# Fitting two helices to an RNA polymerase II subunit

The surface this binder covered was a sheet of strands, with aromatic and other greasy side chains in the middle and polar groups around the rim. It belongs to a DNA-directed RNA polymerase II subunit from Ustilaginomycotina fungi, and the sequence may represent just one domain.

Target sequence: MDALVTNVNKMGFFAEVGPLSIFVSSHLLPIDYKFQPDANPPEFVSATDNIVKGRKVRLRIVGTRVDANEIFAIGTMKEDYLGPFD

Starting design, a 94-residue minibinder: DEEEEEEEYRFYMRAFKFFARLLRRRFPGFPDDVDEIIDSEDEAALEALVDRAEGLIEEPVDGLSEEDRAIYYSALDAMRAGLAVFRRRRRRAA

Structure prediction before any mutation:
């Protein structure tokens, strides 16, 4: 799934696809991504890329969607073809 | 500014509630009244939910796949993110 990053925090990030908000835990990022607490806006940075609000990322959905007036899911970036693009 | 931060707070609290309900559905030991607890905006109560979630996920449980554990640890991290935003908002109000 191709999603737009909306919120970044040290625990992970949210990205959206239409009405769906996808949370990706920092533990489901490739190991070389590090949270940058002094960055504004907040971001995760690797040797080659970053994850920051407004960036497009390719994700895989791994969690069950729960219907409670909001549409949320759990995603991962831990596959070779996943991650920032554009 | 304050409006953007308040909207972020409300988003994270909605996410907190969603993922707490996910854990409630899976774990019988999780409180049934998560919505009321979260709506109370009581820091100690929110912390207790996070601690309870961590304890339940870390218990040895036959039948949980590695993927299921990743799902539930991710839900825990989303709740932790919400608690961090709650604490930041509270500090600004102090």
């Amino acid at each position: 799934m191709d999603a737009l990053v909306t919120n970044v925090n040290k625990m992970g990030f949210f990205a959206e696809v239409g009405p769906l908000s996808i949370f990706v835990s920092s533990h489901l990022l490739p190991i070389d991504y590090k949270f940058q607490p002094d960055a504004n806006p907040p971001e995760f940075v690797s040797a080659t890329d970053n994850i920051v609000k407004g960036r497009k990322v390719r994700l895989r959905i791994v969690g069950t969607r729960v219907d409670a007036n909001e549409i949320f899911a759990i995603g991962t970036m831990k596959e070779d073809y996943l991650g920032p693009f554009d | 500014d304050e409006e953007e931060e308040e909207e972020e707070y409300r988003f994270y609290m909605r996410a907190f509630k969603f993922f707490a309900r996910l854990l409630r559905r899976r774990f019988p030991g999780f409180p049934d009244d998560v919505d009321e607890i979260i709506d109370s905006e009581d820091e100690a109560a929110l912390e207790a939910l996070v601690d309870r979630a961590e304890g339940l996920i870390e218990e040895p449980v036959d039948g949980l796949s590695e993927e299921d554990r990743a799902i539930y640890y991710s839900a825990l991290d989303a709740m932790r993110a919400g608690l961090a935003v709650f604490r930041r908002r509270r500090r600004r109000a102090a």

Every structure and effect described here came from a computed prediction, and none was measured.

Helix 1 of the binder laid F11, Y12, A15, F18 and F19 across a patch built around target F14, F23 and F72. Helix 4 ran from target V62 and I74 to target M11, with the binder's D77 hydrogen-bonding to target S25 and H27 along the way. A script chose the edits, and each mutant was compared with the parent, meaning the best design up to that point.

## The aromatic patch and the methionine loop

Modeling suggested that F11Y+A15Q cost the binder affinity. Binder F11 had touched target N7, F14, S21 and F72, whereas tyrosine kept only N7 and F14. Glutamine stayed against target F14 and F72, as alanine had. Both edits brought polar groups onto a greasy surface, a possible reason for the loss despite a new salt bridge from binder R21 to target D67.

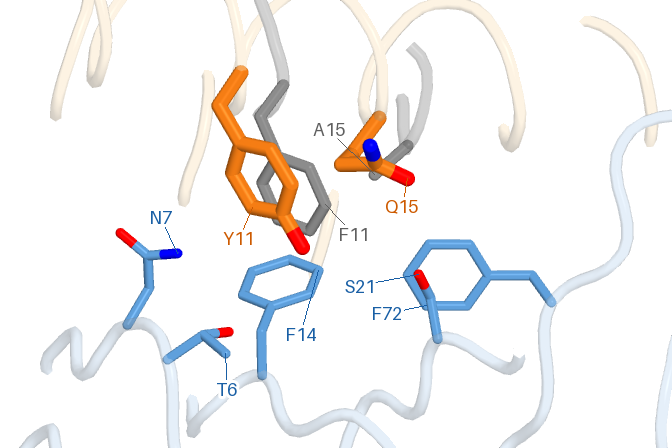
F11Y+A15Q near target N7, F14, S21 and F72, with old side chains in gray, new ones in orange and target residues in blue. Here and below, any dashes link polar atoms that lie close in one sampled model; a bond that most other predictions lack is treated as absent in the text.

R25F+R80I was probably a much worse binder, going by the prediction. Phenylalanine found target V66, where R25 had lacked a steady partner, but isoleucine lost the contact between binder R80 and target M11. The binder shifted, and its F11 left target F72. Arginine has a long, flexible hydrocarbon stem, and shorter, branched isoleucine may have been a poor substitute.

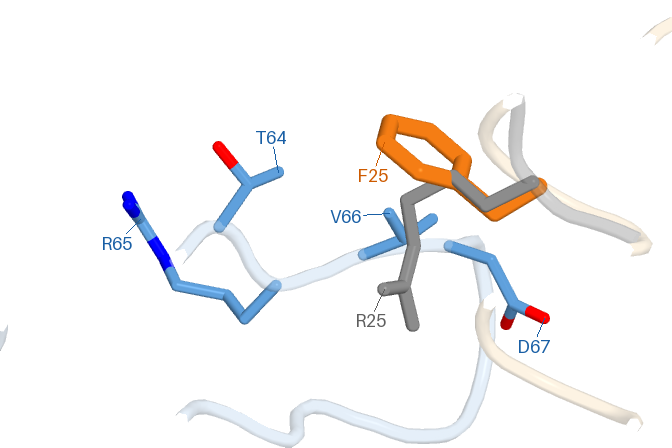
R25F near target R65, V66 and D67, with the old binder laid onto the new pose.

For R80Q+V85I, predicted binding moved neither up nor down. Glutamine rested against target M11 as arginine had, and isoleucine only grazed target N9, like the valine before it. Position 80 apparently could do without its charge if the side chain still reached the methionine. The parent stayed unchanged.

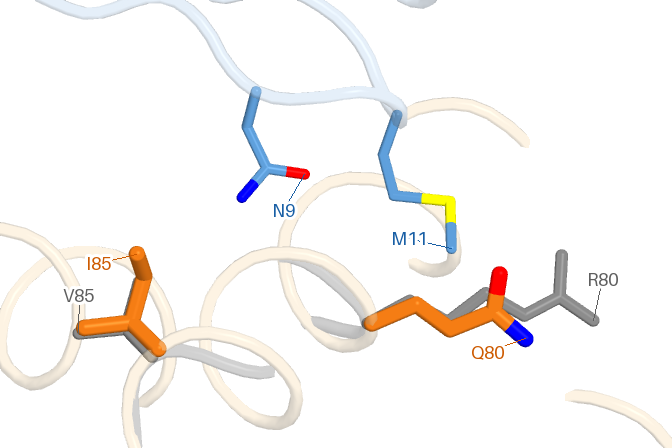
R80Q+V85I beside target N9 and M11.

A81S+V85P badly hurt predicted binding. In the parent, A81 had sat against target M11 and V85 had brushed target N9. The mutant could not be placed on the target with confidence, so its contacts offered no explanation. Proline disrupts backbone hydrogen bonding and serine favors helices less than alanine does, so a disturbed helix 4 was plausible.

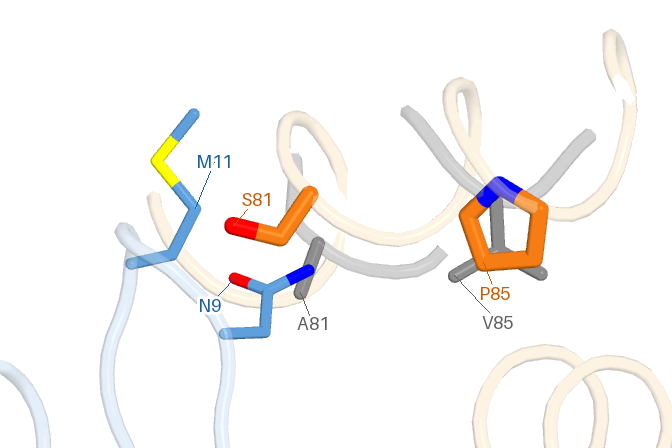
A81S+V85P near target N9 and M11, with the mutant laid onto the earlier design's pose.

The F11M+F19V change seemed to hurt a great deal in the model. Methionine kept the contacts with target N7 and F14 but gave up S21 and F72. Binder F19 had spanned target F23, F72 and I74, while valine scarcely reached F72. Losing both broad rings probably left the greasy center poorly covered.

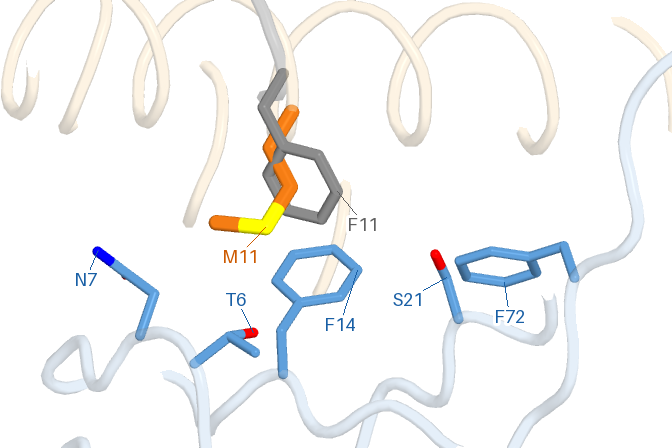
F11M beside target N7, F14, S21 and F72.

The F19L+A81T mutant looked like a far weaker binder than the parent in the prediction. Leucine held on to target F23 but lost F72 and I74, and threonine lost alanine's contact with target M11. The binder moved, its F11 sliding off target F72. Leucine may have been too small for its spot, or branched threonine awkward in a helix.

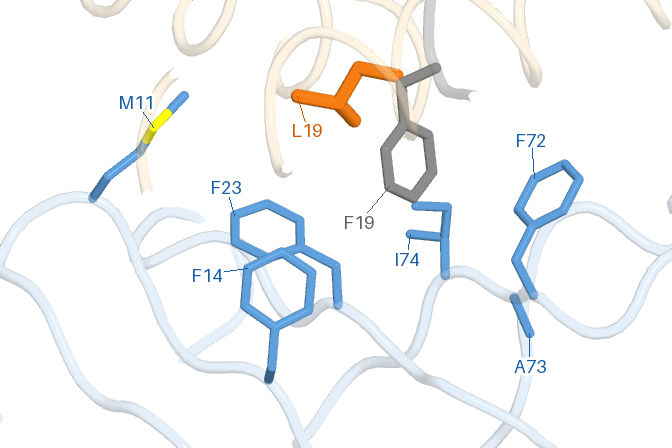
F19L among target F14, F23, F72 and I74.

With R21M+A81F, the binder lost modeled affinity. Neither residue at position 21 had a steady target contact. At 81, phenylalanine went well beyond alanine's contact with target M11, also meeting N7, V8, N9, G12, F14 and F23, while binder F11 lost target N7. The ring may have crowded its neighbors, though the contacts did not clearly explain the decline.

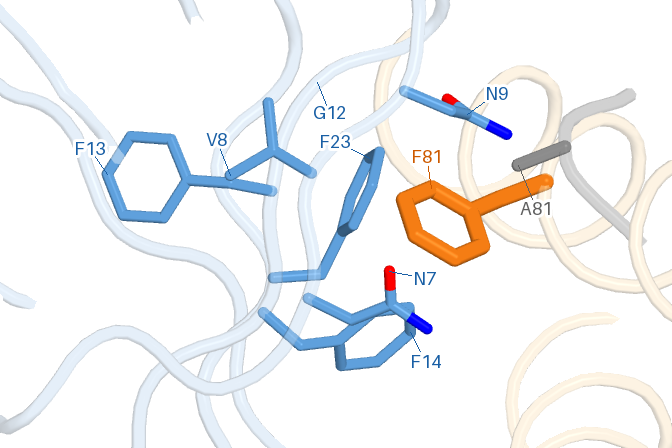
A81F among target N7, V8, N9, G12, F14 and F23.

## The edges of the sheet

E67R+A84Q was predicted to be a better binder. Binder E67 had only skimmed target V62, whereas arginine hydrogen-bonded to that residue's backbone. Near the other end of helix 4, glutamine turned alanine's glancing contact with target N9 into a hydrogen bond. Long polar side chains suit a rim, where they can reach a partner while staying partly in water.

Either edit, or both, could have produced the gain, and this mutant became the parent. On its helix 1, F18 also touched target D67, and R14 and R21 formed salt bridges with target E70 and D67, respectively.

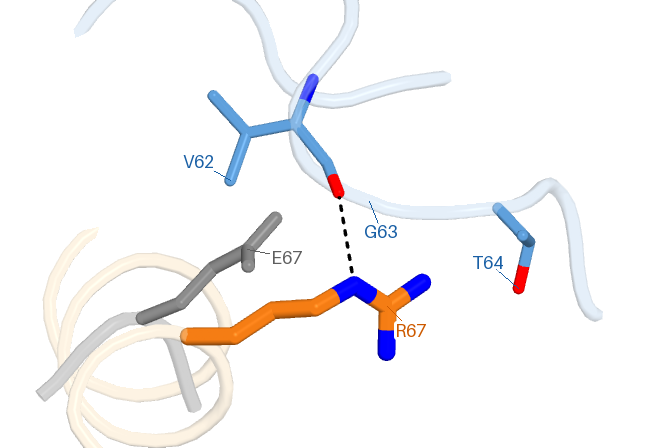
E67R beside target V62, G63 and T64.

For A15I+L22Y, predicted binding went down. Isoleucine touched target F14 and F72, just as alanine had. Tyrosine replaced leucine's faint contact with target I74 by leaning on target R65 and hydrogen-bonding to it. However, binder F19 lost target F23, and binder I71 lost target G63 and I74. The added bulk may have pried these neighbors from their partners.

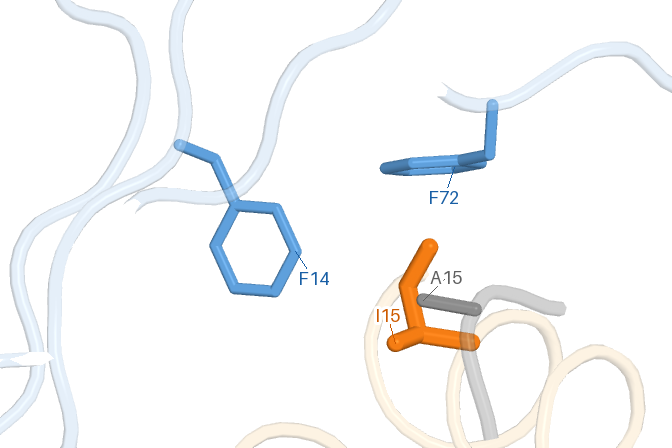
A15I against target F14 and F72.

## The center and its polar neighbors

F18M+D77E was sharply detrimental to computed binding. Binder F18 had covered target V66, D67, E70 and F72, while methionine met F14 and F72 in a shifted pose. Glutamate kept the hydrogen bond to target H27 but lost aspartate's bond to S25 and its contact with F23. The charge was unchanged, so the extra length may have spoiled the fit, although the missing ring could also have mattered.

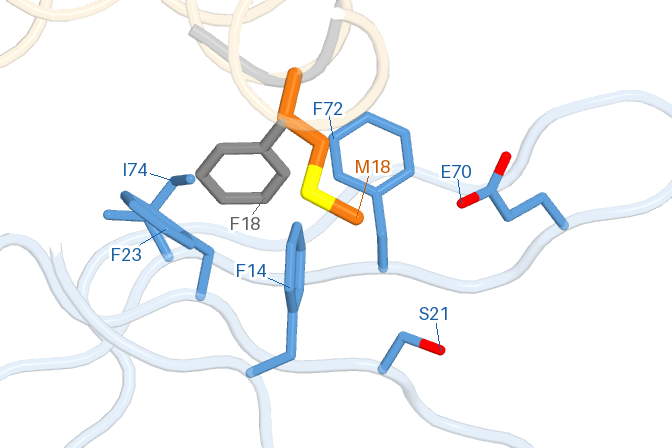
F18M near target F14, F23, E70 and F72, with the old binder laid onto the new pose.

The R21V+R80N change appeared to do major harm to predicted binding. Valine gave up the salt bridge with target D67 and just grazed target R65. Asparagine lost the contact with target M11, and binder R67 no longer bonded to the backbone of target V62. Asparagine is a carbon shorter than glutamine, which had kept the methionine contact, again suggesting that reach mattered at position 80.

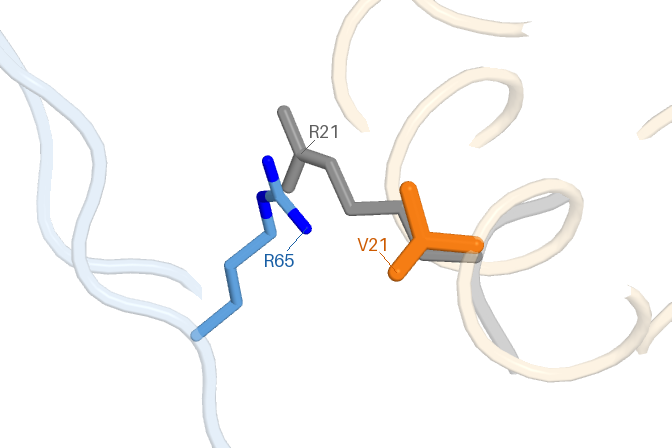
R21V near target R65, with the old binder laid onto the new pose.

The R67S+A81T mutant looked much worse than the parent as a predicted binder. Serine lost arginine's hydrogen bond to the target V62 backbone, probably for lack of length. Threonine lost the contacts that A81 made with target N9 and M11, and the binder adopted a different pose. Both mutants carrying A81T had fared badly, though each had a companion edit that could have been responsible.

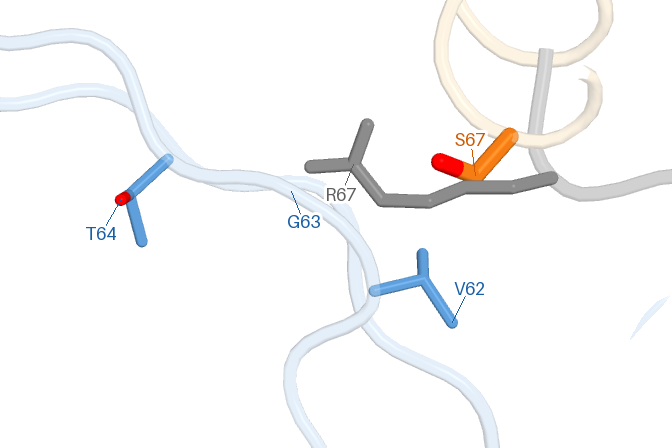
R67S beside target V62, G63 and T64.

Modeling pointed to a large loss of affinity upon Y12S+D77E. Binder Y12 had lain across target N7, N9 and F14, but little serine only brushed target M11. Glutamate again kept target H27 while losing S25 and F23. The binder shifted, its F11 and A15 both leaving target F72. The tyrosine ring and the aspartate's paired hydrogen bonds may each have helped hold the helices in place.

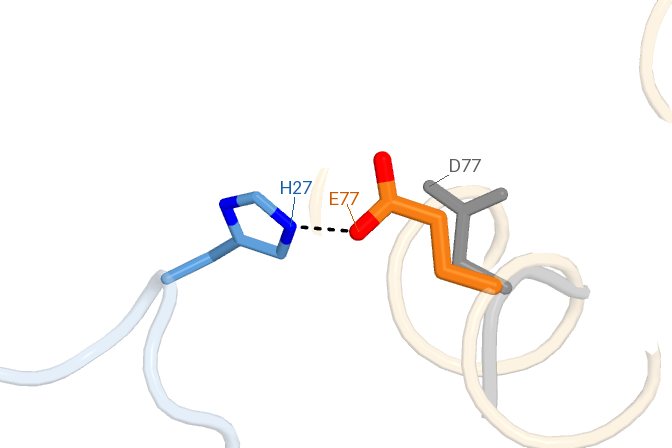
D77E beside target H27, with the old binder laid onto the new pose.

F19A+D77P came out of the prediction as probably a far poorer binder. Alanine kept none of the ring's contacts with target F23, F72 and I74. Proline touched target H27 but could make neither of aspartate's hydrogen bonds, and it risked kinking helix 4. With nonpolar and polar anchors removed together, the pose slipped.

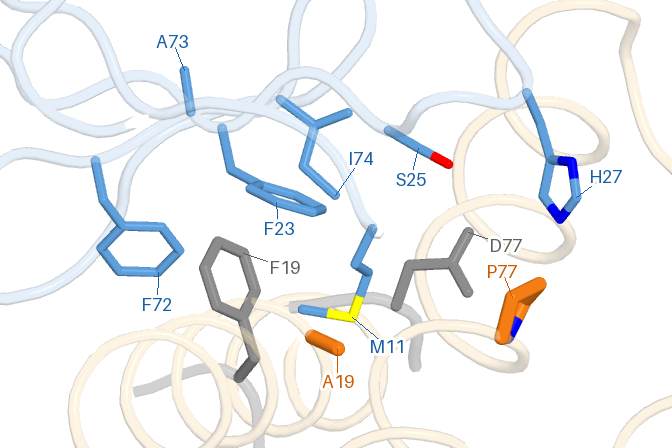
F19A+D77P near target F23, S25, H27, F72 and I74.

For R21F+A78V, the predicted direction was steeply downward. Phenylalanine traded the salt bridge with target D67 for a contact with target R65. Valine still touched target F23, as alanine had, but the binder shifted and its F11 lost target F72. The lost charge pair could have been the cause, as could a branched side chain wedged into a space suited to alanine.

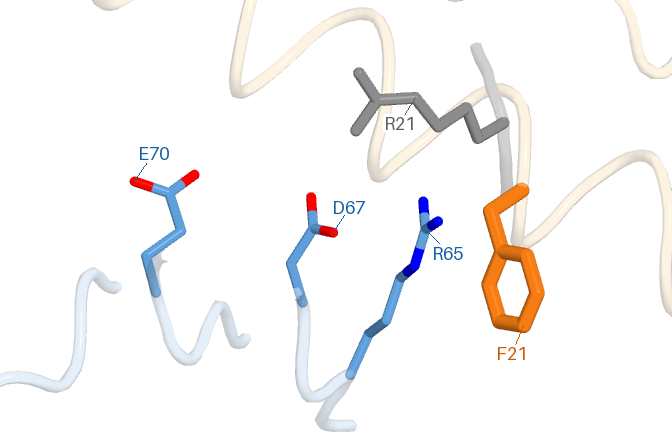
R21F near target R65, D67 and E70.

## The flanks of helix 4

A70E+Q84D neither helped nor hurt modeled binding. Binder A70 had been at the limit of contact with target V62 and I74, and glutamate reached target L28 instead. Aspartate preserved glutamine's hydrogen bond to target N9 and added a salt bridge with target K10. That bridge may have been worth little so near water, or been offset by placing a charge against leucine. The parent was kept.

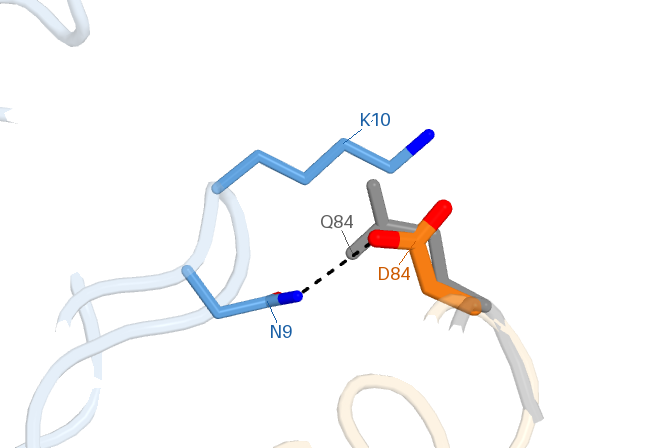
Q84D beside target N9 and K10.

The D1S+A70I change seemed to help predicted binding. Position 1, in a loop, had no steady target contact before or after. Isoleucine at 70 settled against target L28 and V62, filling space that alanine had hardly entered. This greasy match was the likelier source of the gain, although the edits were not tried separately. Both were carried forward.

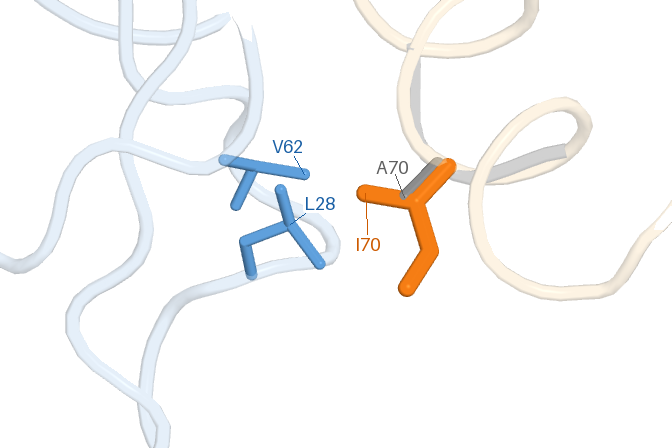
A70I against target L28 and V62.

## The whole interface

The best design overall carried D1S+E67R+A70I+A84Q. It was predicted to bind better than the starting design, and its interface was modeled with confidence.

Final sequence: SEEEEEEEYRFYMRAFKFFARLLRRRFPGFPDDVDEIIDSEDEAALEALVDRAEGLIEEPVDGLSERDRIIYYSALDAMRAGLQVFRRRRRRAA

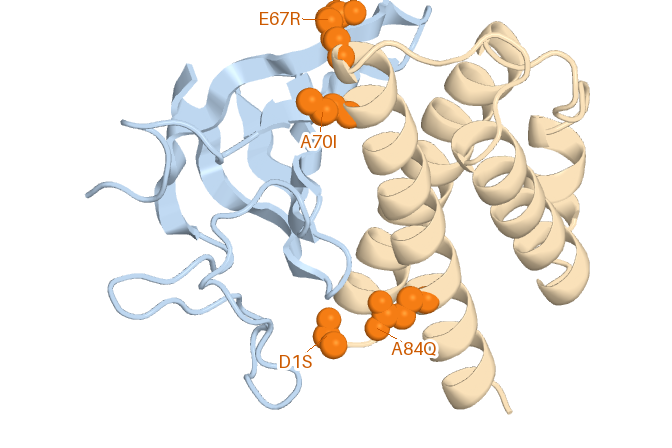
The final complex, with the target in pale blue, the binder in pale orange and the side chains that differ from the start as orange spheres.

Since edits always came in pairs, the lessons for single positions are inferences. The predictions favor aromatic rings at binder positions 11, 12, 18 and 19, covering the patch around target F14, F23 and F72. They favor alanine at 15, 78 and 81, where the helices lie close to the target, and aspartate at 77, which reaches both target S25 and H27.

Around that center, they favor a long donor such as arginine at binder position 67 for the target V62 backbone, and a hydrophobic residue such as isoleucine at 70 for target L28 and V62. Position 80 appears to need the reach of arginine or glutamine to meet target M11, and 84 a hydrogen-bonding partner for target N9. Arginine at 21 is worth keeping, although its salt bridge came and went and was not a steady feature of the final design.

The changes to avoid, on these predictions, are shrinking the central rings, enlarging the close-fitting alanines, lengthening D77 and putting proline into helix 4.